Client: A cysteine lies at one edge of the binding site on this target, a sortase from Thermoflexus.

The target sequence is MRPEPAPTRSPSSGAVADPPIRLIIPDIGLEAPVVPARLTTMTEGSQVFITWEPPHGFAAGWLPTSAAPGQGGNVVLIGHHNIEGKVFRALHRLRPGQRIRVETSRQAYAYQVEGIHILPEKGQPPEVRQRNLGWILPTPEERLTLVTCWPPENNTHRLIVVARPAP

The starting minibinder is QNFGFGRIYFPNFEELFKFLKKFFSEETAEKIIKLIKKLEYEKLSKKEEEEVLEQIVELEIAGR

Structure prediction before any mutation:
């Protein structure tokens, strides 16, 4: 019988996560490891700032606040497009119907691109930026969401790819 | 600022706590807040800081 993961897990949740470890997108020549994104915090007076940072190098970051593949929720992967290994440099070339594969240590999950969205972010009012956060919140059904900045020259937008389970 | 998915602003820790509860149980969100405060207000070595960050990731994975 396999031991439970580390003792800090909540007994009430009971779930053993099956985190993504590899991302494959043949149509844009992407094959990269996936690791958990790290939380970064800063305080200024009473205000608190948080973010999840993409990993260094050629890799995608999985938001640990998001679902693991196969859990029926929103699986969120982030990556740089113009620095580090530029893992998401070609994400803008995706089109609906193209396939994405996400692997965990135990199995592979297939998705198809449903849509690509380019959202203004830099310099936008708080309510616009708040609305953009909705893309990383939980969903009632399985979804894959890939996020990077856009365009490479000034990063004023978020580029978001949404994919659904493929047959 | 992180241009992957941007920095998220909260006016105080109470608002951050409400945000974390969208993803986690109240107990897990409380533990994460305590660890964030440790990172922000305690003098930690690089090793201690890394250990706290690892604990936060473990809580995020386990406390869904």
């Amino acid at each position: 019988m396999r031991p439970e993961p580390a003792p800090t897990r909540s007994p009430s949740s009971g779930a053993v996560a099956d985190p993504p470890i590899r991302l494959i997108i043949p149509d844009i020549g992407l094959e990269a490891p996936v690791v958990p994104a790290r939380l970064t915090t800063m305080t200024e007076g009473s205000q608190v700032f948080i973010t999840w940072e993409p990993p260094h190098g050629f890799a995608a970051g999985w938001l640990p606040t998001s679902a693991a593949p196969g859990q029926g929720g929103n699986v969120v992967l982030i990556g740089h497009h113009n620095i580090e290994g530029k893992v998401f440099r070609a994400l803008h070339r995706l089109r609906p119907g193209q396939r994405i594969r996400v692997e965990t240590s135990r199995q592979a999950y297939a998705y198809q691109v449903e849509g690509i969205h380019i959202l203004p972010e830099k310099g936008q009012p708080p309510e616009v930026r708040q609305r953009n956060l909705g893309w990383i919140l939980p969903t009632p059904e399985e979804r894959l969401t890939l996020v990077t900045c856009w365009p490479p020259e000034n990063n004023t937008h978020r580029l978001i790819v949404v994919a659904r389970p493929a047959p | 600022q992180n241009f992957g998915f941007g920095r998220i602003y909260f006016p105080n820790f109470e608002e951050l706590f409400k945000f974390l509860k969208k993803f986690f149980s109240e107990e897990t969100a409380e533990k994460i807040i305590k660890l964030i405060k440790k990172l922000e207000y305690e003098k930690l070595s690089k090793k201690e800081e890394e250990e706290v960050l690892e604990q936060i990731v473990e809580l995020e994975i386990a406390g869904r």

How do they fit together?

Consultant: All the structures and outcomes here are computed, and none is measured. The binder's loop around F5 lies near that cysteine, target C149. Binder residues 8 to 10 form a strand paired with target V48 and I50, and three helices cover the neighboring surface.

Client: What does the first step, N12I with E58K, do?

Consultant: It comes out behind in the prediction. Binder N12, in a loop, only grazes target S46 and V48, and E58, in helix 3, has no lasting contact. The variant cannot be placed reliably, and those sparse contacts do not explain why.

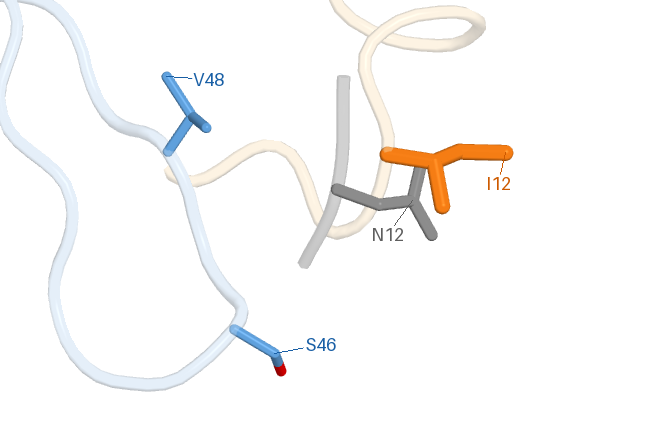
N12I near target S46 and V48, with the old side chain gray, the new one orange and target residues blue. Here and below, any dashes link polar atoms that lie close in one sampled model; the text goes by what most predictions agree on, which may be fewer bonds.

Client: And G4S, I8F and E60L?

Consultant: These also fall behind, with no dependable pose. Binder G4 skims the target near C149, I8 rests against target I50 and L133, and E60 hydrogen-bonds to target W52. Phenylalanine may crowd the strand, and leucine cannot make that side-chain bond, but neither effect is isolated.

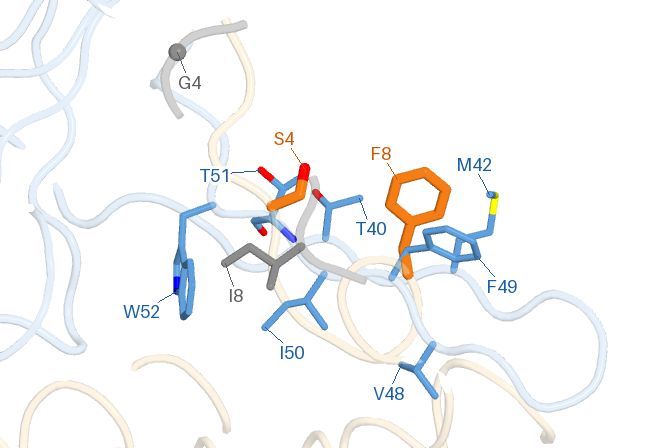
I8F and G4S laid onto the earlier pose, with target V48, F49, I50 and W52.

Client: What about F3N with I36N?

Consultant: The pair comes out ahead in the prediction and becomes the parent sequence. In helix 2, I36 lies against target L39 and T41, whereas N36 touches T40 and T41 and hydrogen-bonds to the T41 backbone. An amide plausibly suits that exposed backbone. Loop position 3 makes little contact either way. Binder R7 and Y9 also engage target E44, while binder E50 loses its salt bridge to target R38. The mutations share the credit.

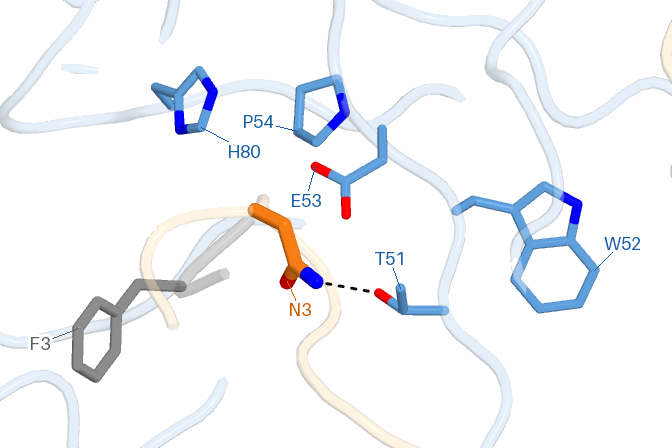
F3N near target T51, P54 and H80, with the old binder laid onto the new pose.

Client: How do E40A and Y41F fare?

Consultant: The prediction puts them behind the parent sequence. Both original helix 2 residues hydrogen-bond to target T43, and E40 also contacts target M42. Alanine hardly reaches T43, and phenylalanine lacks tyrosine's hydroxyl. Removing both polar groups together may be the cost.

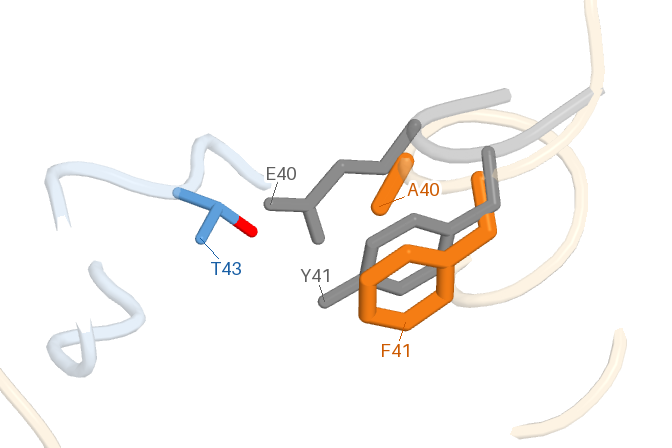
E40A and Y41F beside target T43, with the old binder laid onto the new pose.

Client: Then N3V with P11Y?

Consultant: That lands far behind. Binder V3 fits more closely than asparagine against target P54, H80 and C149, while position 11, just past the strand, still only brushes target S46 and Q47. However, binder N36 and Y41 lose their hydrogen bonds to target T41 and T43. Removing proline may loosen the turn.

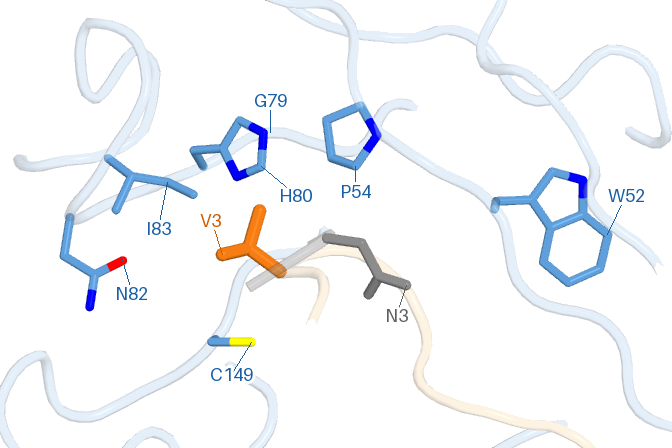
N3V with target P54, H80 and C149.

Client: What follows from N3S, F10L and E40D?

Consultant: The variant trails by a wide margin and has no reliable pose. Binder N3 contributes little contact, but F10 pairs with target V48 and covers I50, and E40 bonds to target T43. Smaller replacements might fall short of those partners.

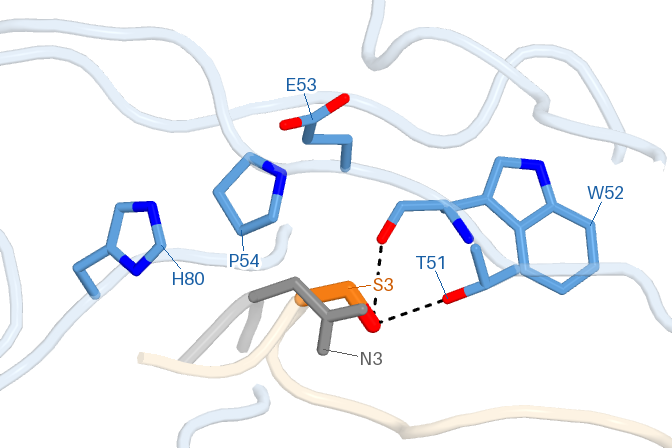
N3S near target T51, P54 and H80.

Client: And N2G with R64K?

Consultant: They come out about level. Binder position 2 stays peripheral, near target N155. At the binder's other end, lysine keeps arginine's hydrogen bonds to the backbone of target P64 and S66, but gives up target W62 and Q71, apparently at little cost.

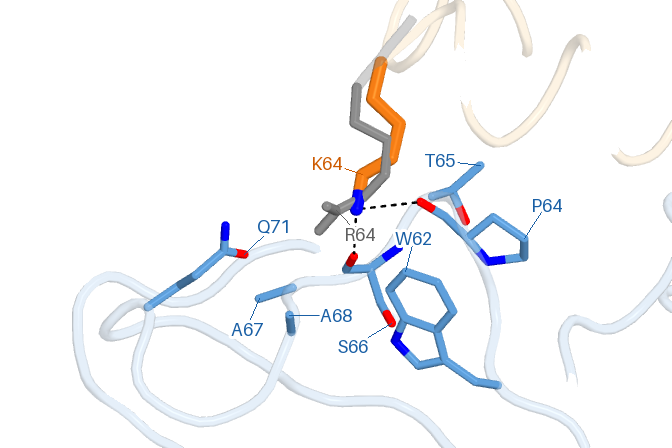
R64K with target W62, P64, S66 and Q71.

Client: What does G4N do alone?

Consultant: It comes out far ahead in the prediction and is carried forward. Binder G4 only skims the target around C149, whereas N4 hydrogen-bonds through its backbone to target R158. The pose shifts: binder F5 trades target L133 for I78, and binder I8 reaches target W52. Since the new bond uses the backbone, asparagine may help by steadying a loop that glycine leaves flexible.

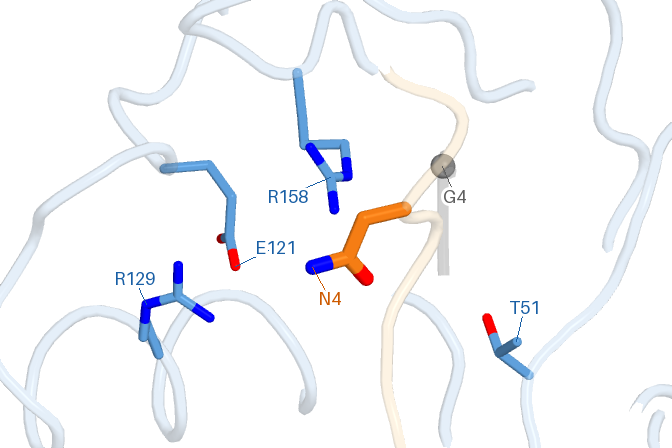
G4N with target T51 and R158, with the old binder laid onto the new pose.

Client: And E60Q alone?

Consultant: The result is essentially unchanged. In helix 3, binder E60 now hydrogen-bonds to the backbone of target L39. Glutamine, which can donate as well as accept, adds the backbone of target A37 but leaves P36. An extra bond need not improve predicted binding.

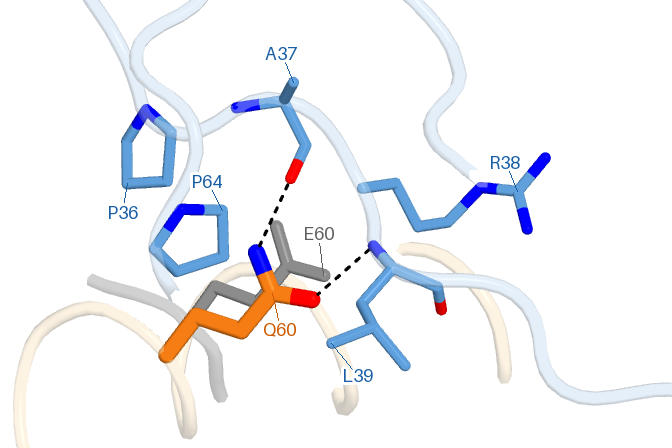
E60Q with target P36, A37 and L39.

Client: What about N3Q, I8K and E40S?

Consultant: Together they finish roughly even with the parent sequence. Binder Q3 gains hydrogen bonds to target H80 and N82, while S40 nearly lets go of target T43. Binder K8 keeps the strand pairing and touches target I50, L133 and L137, though no longer W52, presumably using its long hydrocarbon stem. Gains may be offsetting losses.

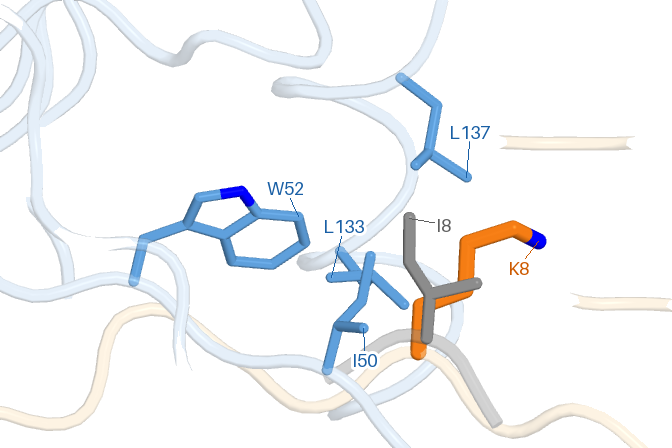
I8K with target I50, W52, L133 and L137.

Client: How about I8V, L16H and E60W?

Consultant: This set drops far behind, without a trustworthy pose. Valine shortens the binder side chain facing target I50, W52 and L133. Histidine brings polarity to helix 1, where L16 covers target T41, V48 and I50. Tryptophan adds bulk where E60 bonds to target L39. Any of these could contribute.

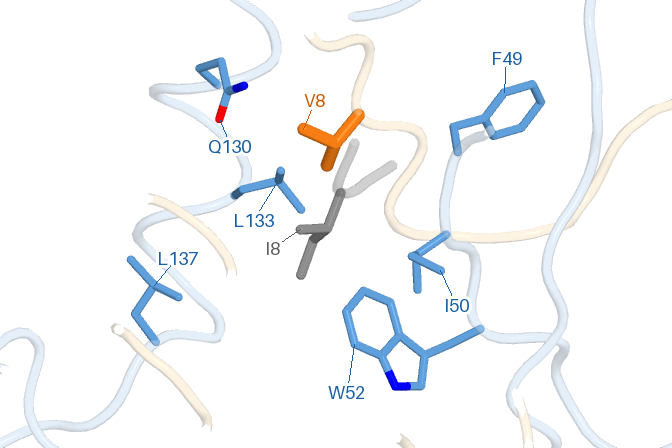
I8V with target I50, W52 and L133.

Client: And R7L with I56A?

Consultant: Again the prediction is far behind, and the pose uncertain. Binder R7, just before the strand, forms a salt bridge with target E44 and lies on F49, while I56, in helix 3, leans on target R38. Leucine removes the charge and alanine most of the bulk, so two supports probably go at once.

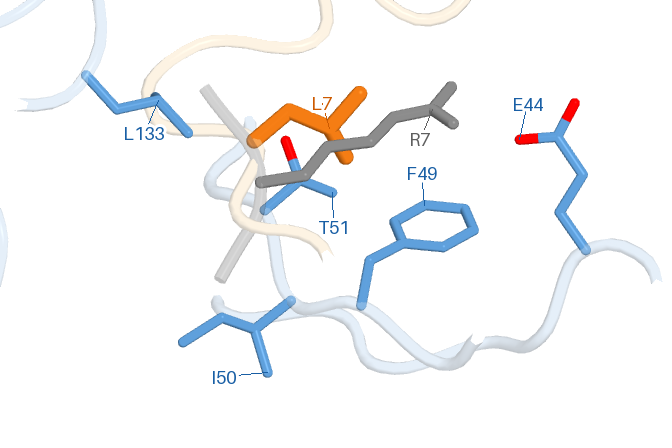
R7L with target E44 and F49.

Client: What happens with F19W, L53K and E60Q?

Consultant: They come out ahead and form the new parent sequence. In helix 1, W19 keeps phenylalanine's contacts with target I50 and T65, using a larger ring. In helix 3, K53 touches target R38 as leucine does, despite the like charges, and Q60 again bonds to the backbone of target A37 and L39. E60Q alone is neutral, so the gain presumably involves the other mutations, though the contacts do not settle how.

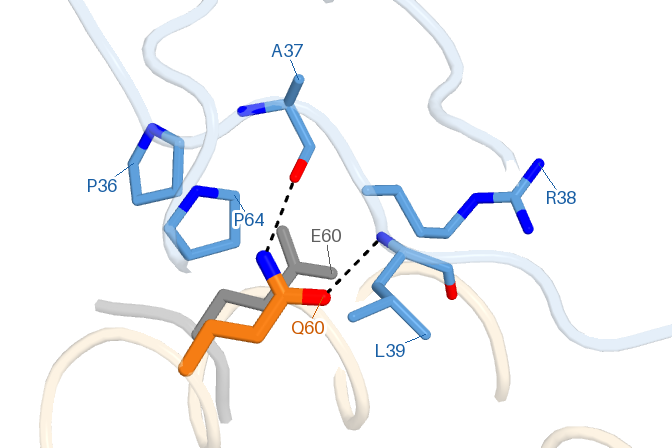
E60Q with target A37, L39 and P64.

Client: What of Q1Y, Y9H and F13I?

Consultant: That step falls behind. Binder Y1 loosens from target N155, and I13, in helix 1, leaves target T43 and scarcely meets V48. On the strand, H9 keeps target F49 but loses tyrosine's contacts with E44 and Q47, and binder R7 loses its salt bridge too. Releasing target E44 is a plausible cause.

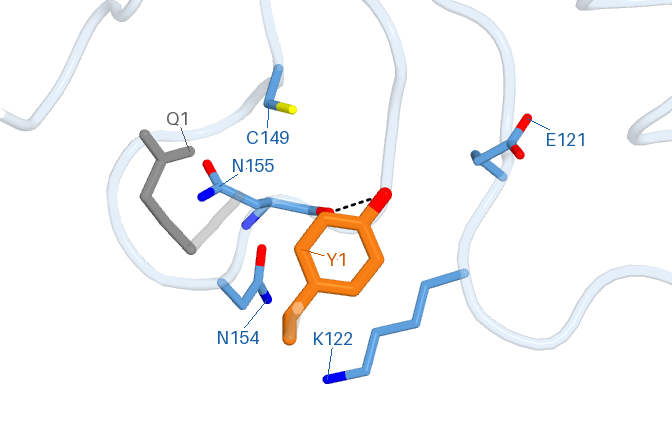
Q1Y near target N155, with the old binder laid onto the new pose.

Client: And R7W, F10D and E40L?

Consultant: They come out far behind, in a shifted pose. Binder W7 abandons target E44 and F49 for a patch including W52, L133 and R158. Binder D10 keeps the strand pairing but sets a charge against nonpolar target I50, and L40 swaps bonds to target T43 for contact with V48. Binder N4 also loses its bond to R158. The added packing apparently cannot compensate.

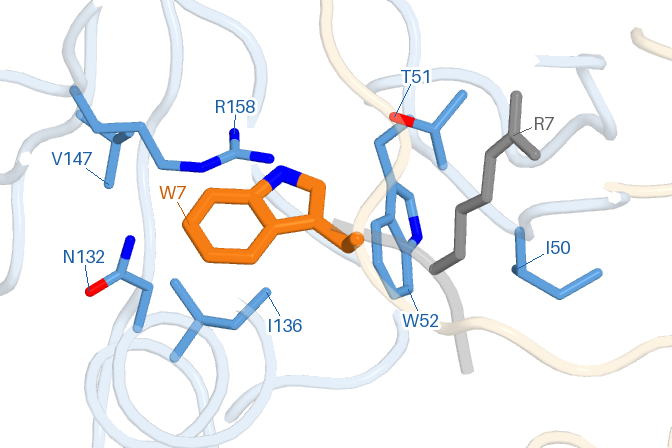
R7W with target W52, L133 and R158.

Client: What about Q1E, F13N and V57K?

Consultant: The prediction hardly moves. Binder E1 leaves target N155, and N13 gives up most of phenylalanine's contact with target T43 and V48. In helix 3, K57 touches target R38 just as valine does. Positions 1 and 13 thus look fairly tolerant, which points toward Y9H in the earlier setback without proving it.

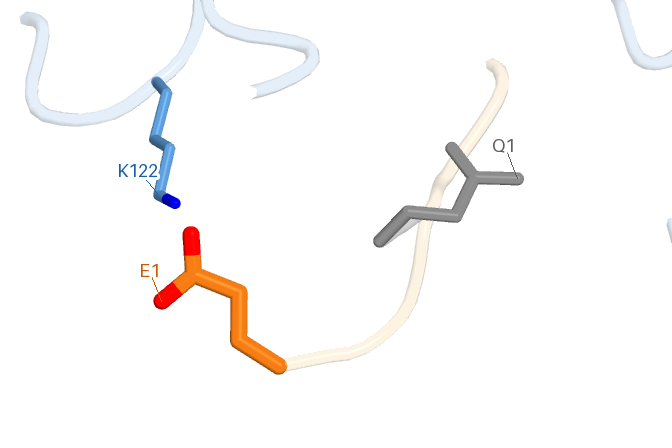
Q1E near target K122, with the old binder laid onto the new pose.

Client: Which design is best overall?

Consultant: The one carrying F3N, G4N, F19W, I36N, L53K and E60Q. It comes out far ahead of the start, with a confidently predicted interface.

Its sequence is QNNNFGRIYFPNFEELFKWLKKFFSEETAEKIIKLNKKLEYEKLSKKEEEEVKEQIVELQIAGR

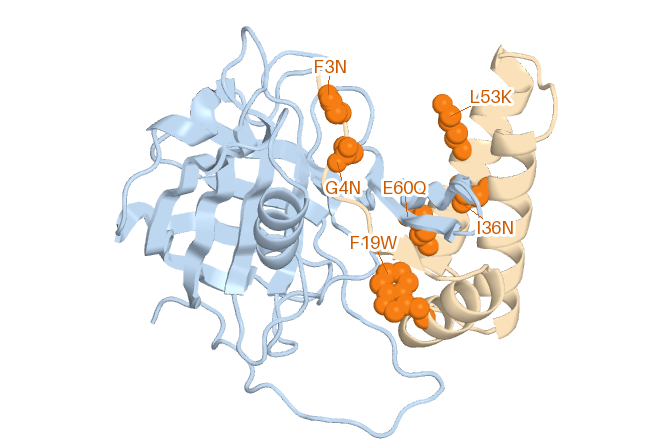
The final complex, with the target pale blue, the binder pale orange and the changed side chains as orange spheres.

Client: So what does this target want from a binder?

Consultant: The predictions favor a strand at binder positions 8 to 10 paired with target V48 and I50, with nonpolar cover from I8, F10, L16 and an aromatic residue at 19. The clearest single gain is asparagine at 4, whose backbone meets target R158 while binder F5 sits against target I78 and V147. They also favor R7 and Y9 facing target E44, an amide at 36 beside the backbone of target L39 and T41, and polar groups at 40 and 41 toward target T43. Position 60 accepts glutamate or glutamine.

Avoid uncharged, greasy replacements at 7, shrinking F10, replacing P11, putting polarity at 16 or nonpolar bulk at 60, and stripping both bonding groups from 40 and 41. These cautions are provisional, because each comes from mutations made in combination.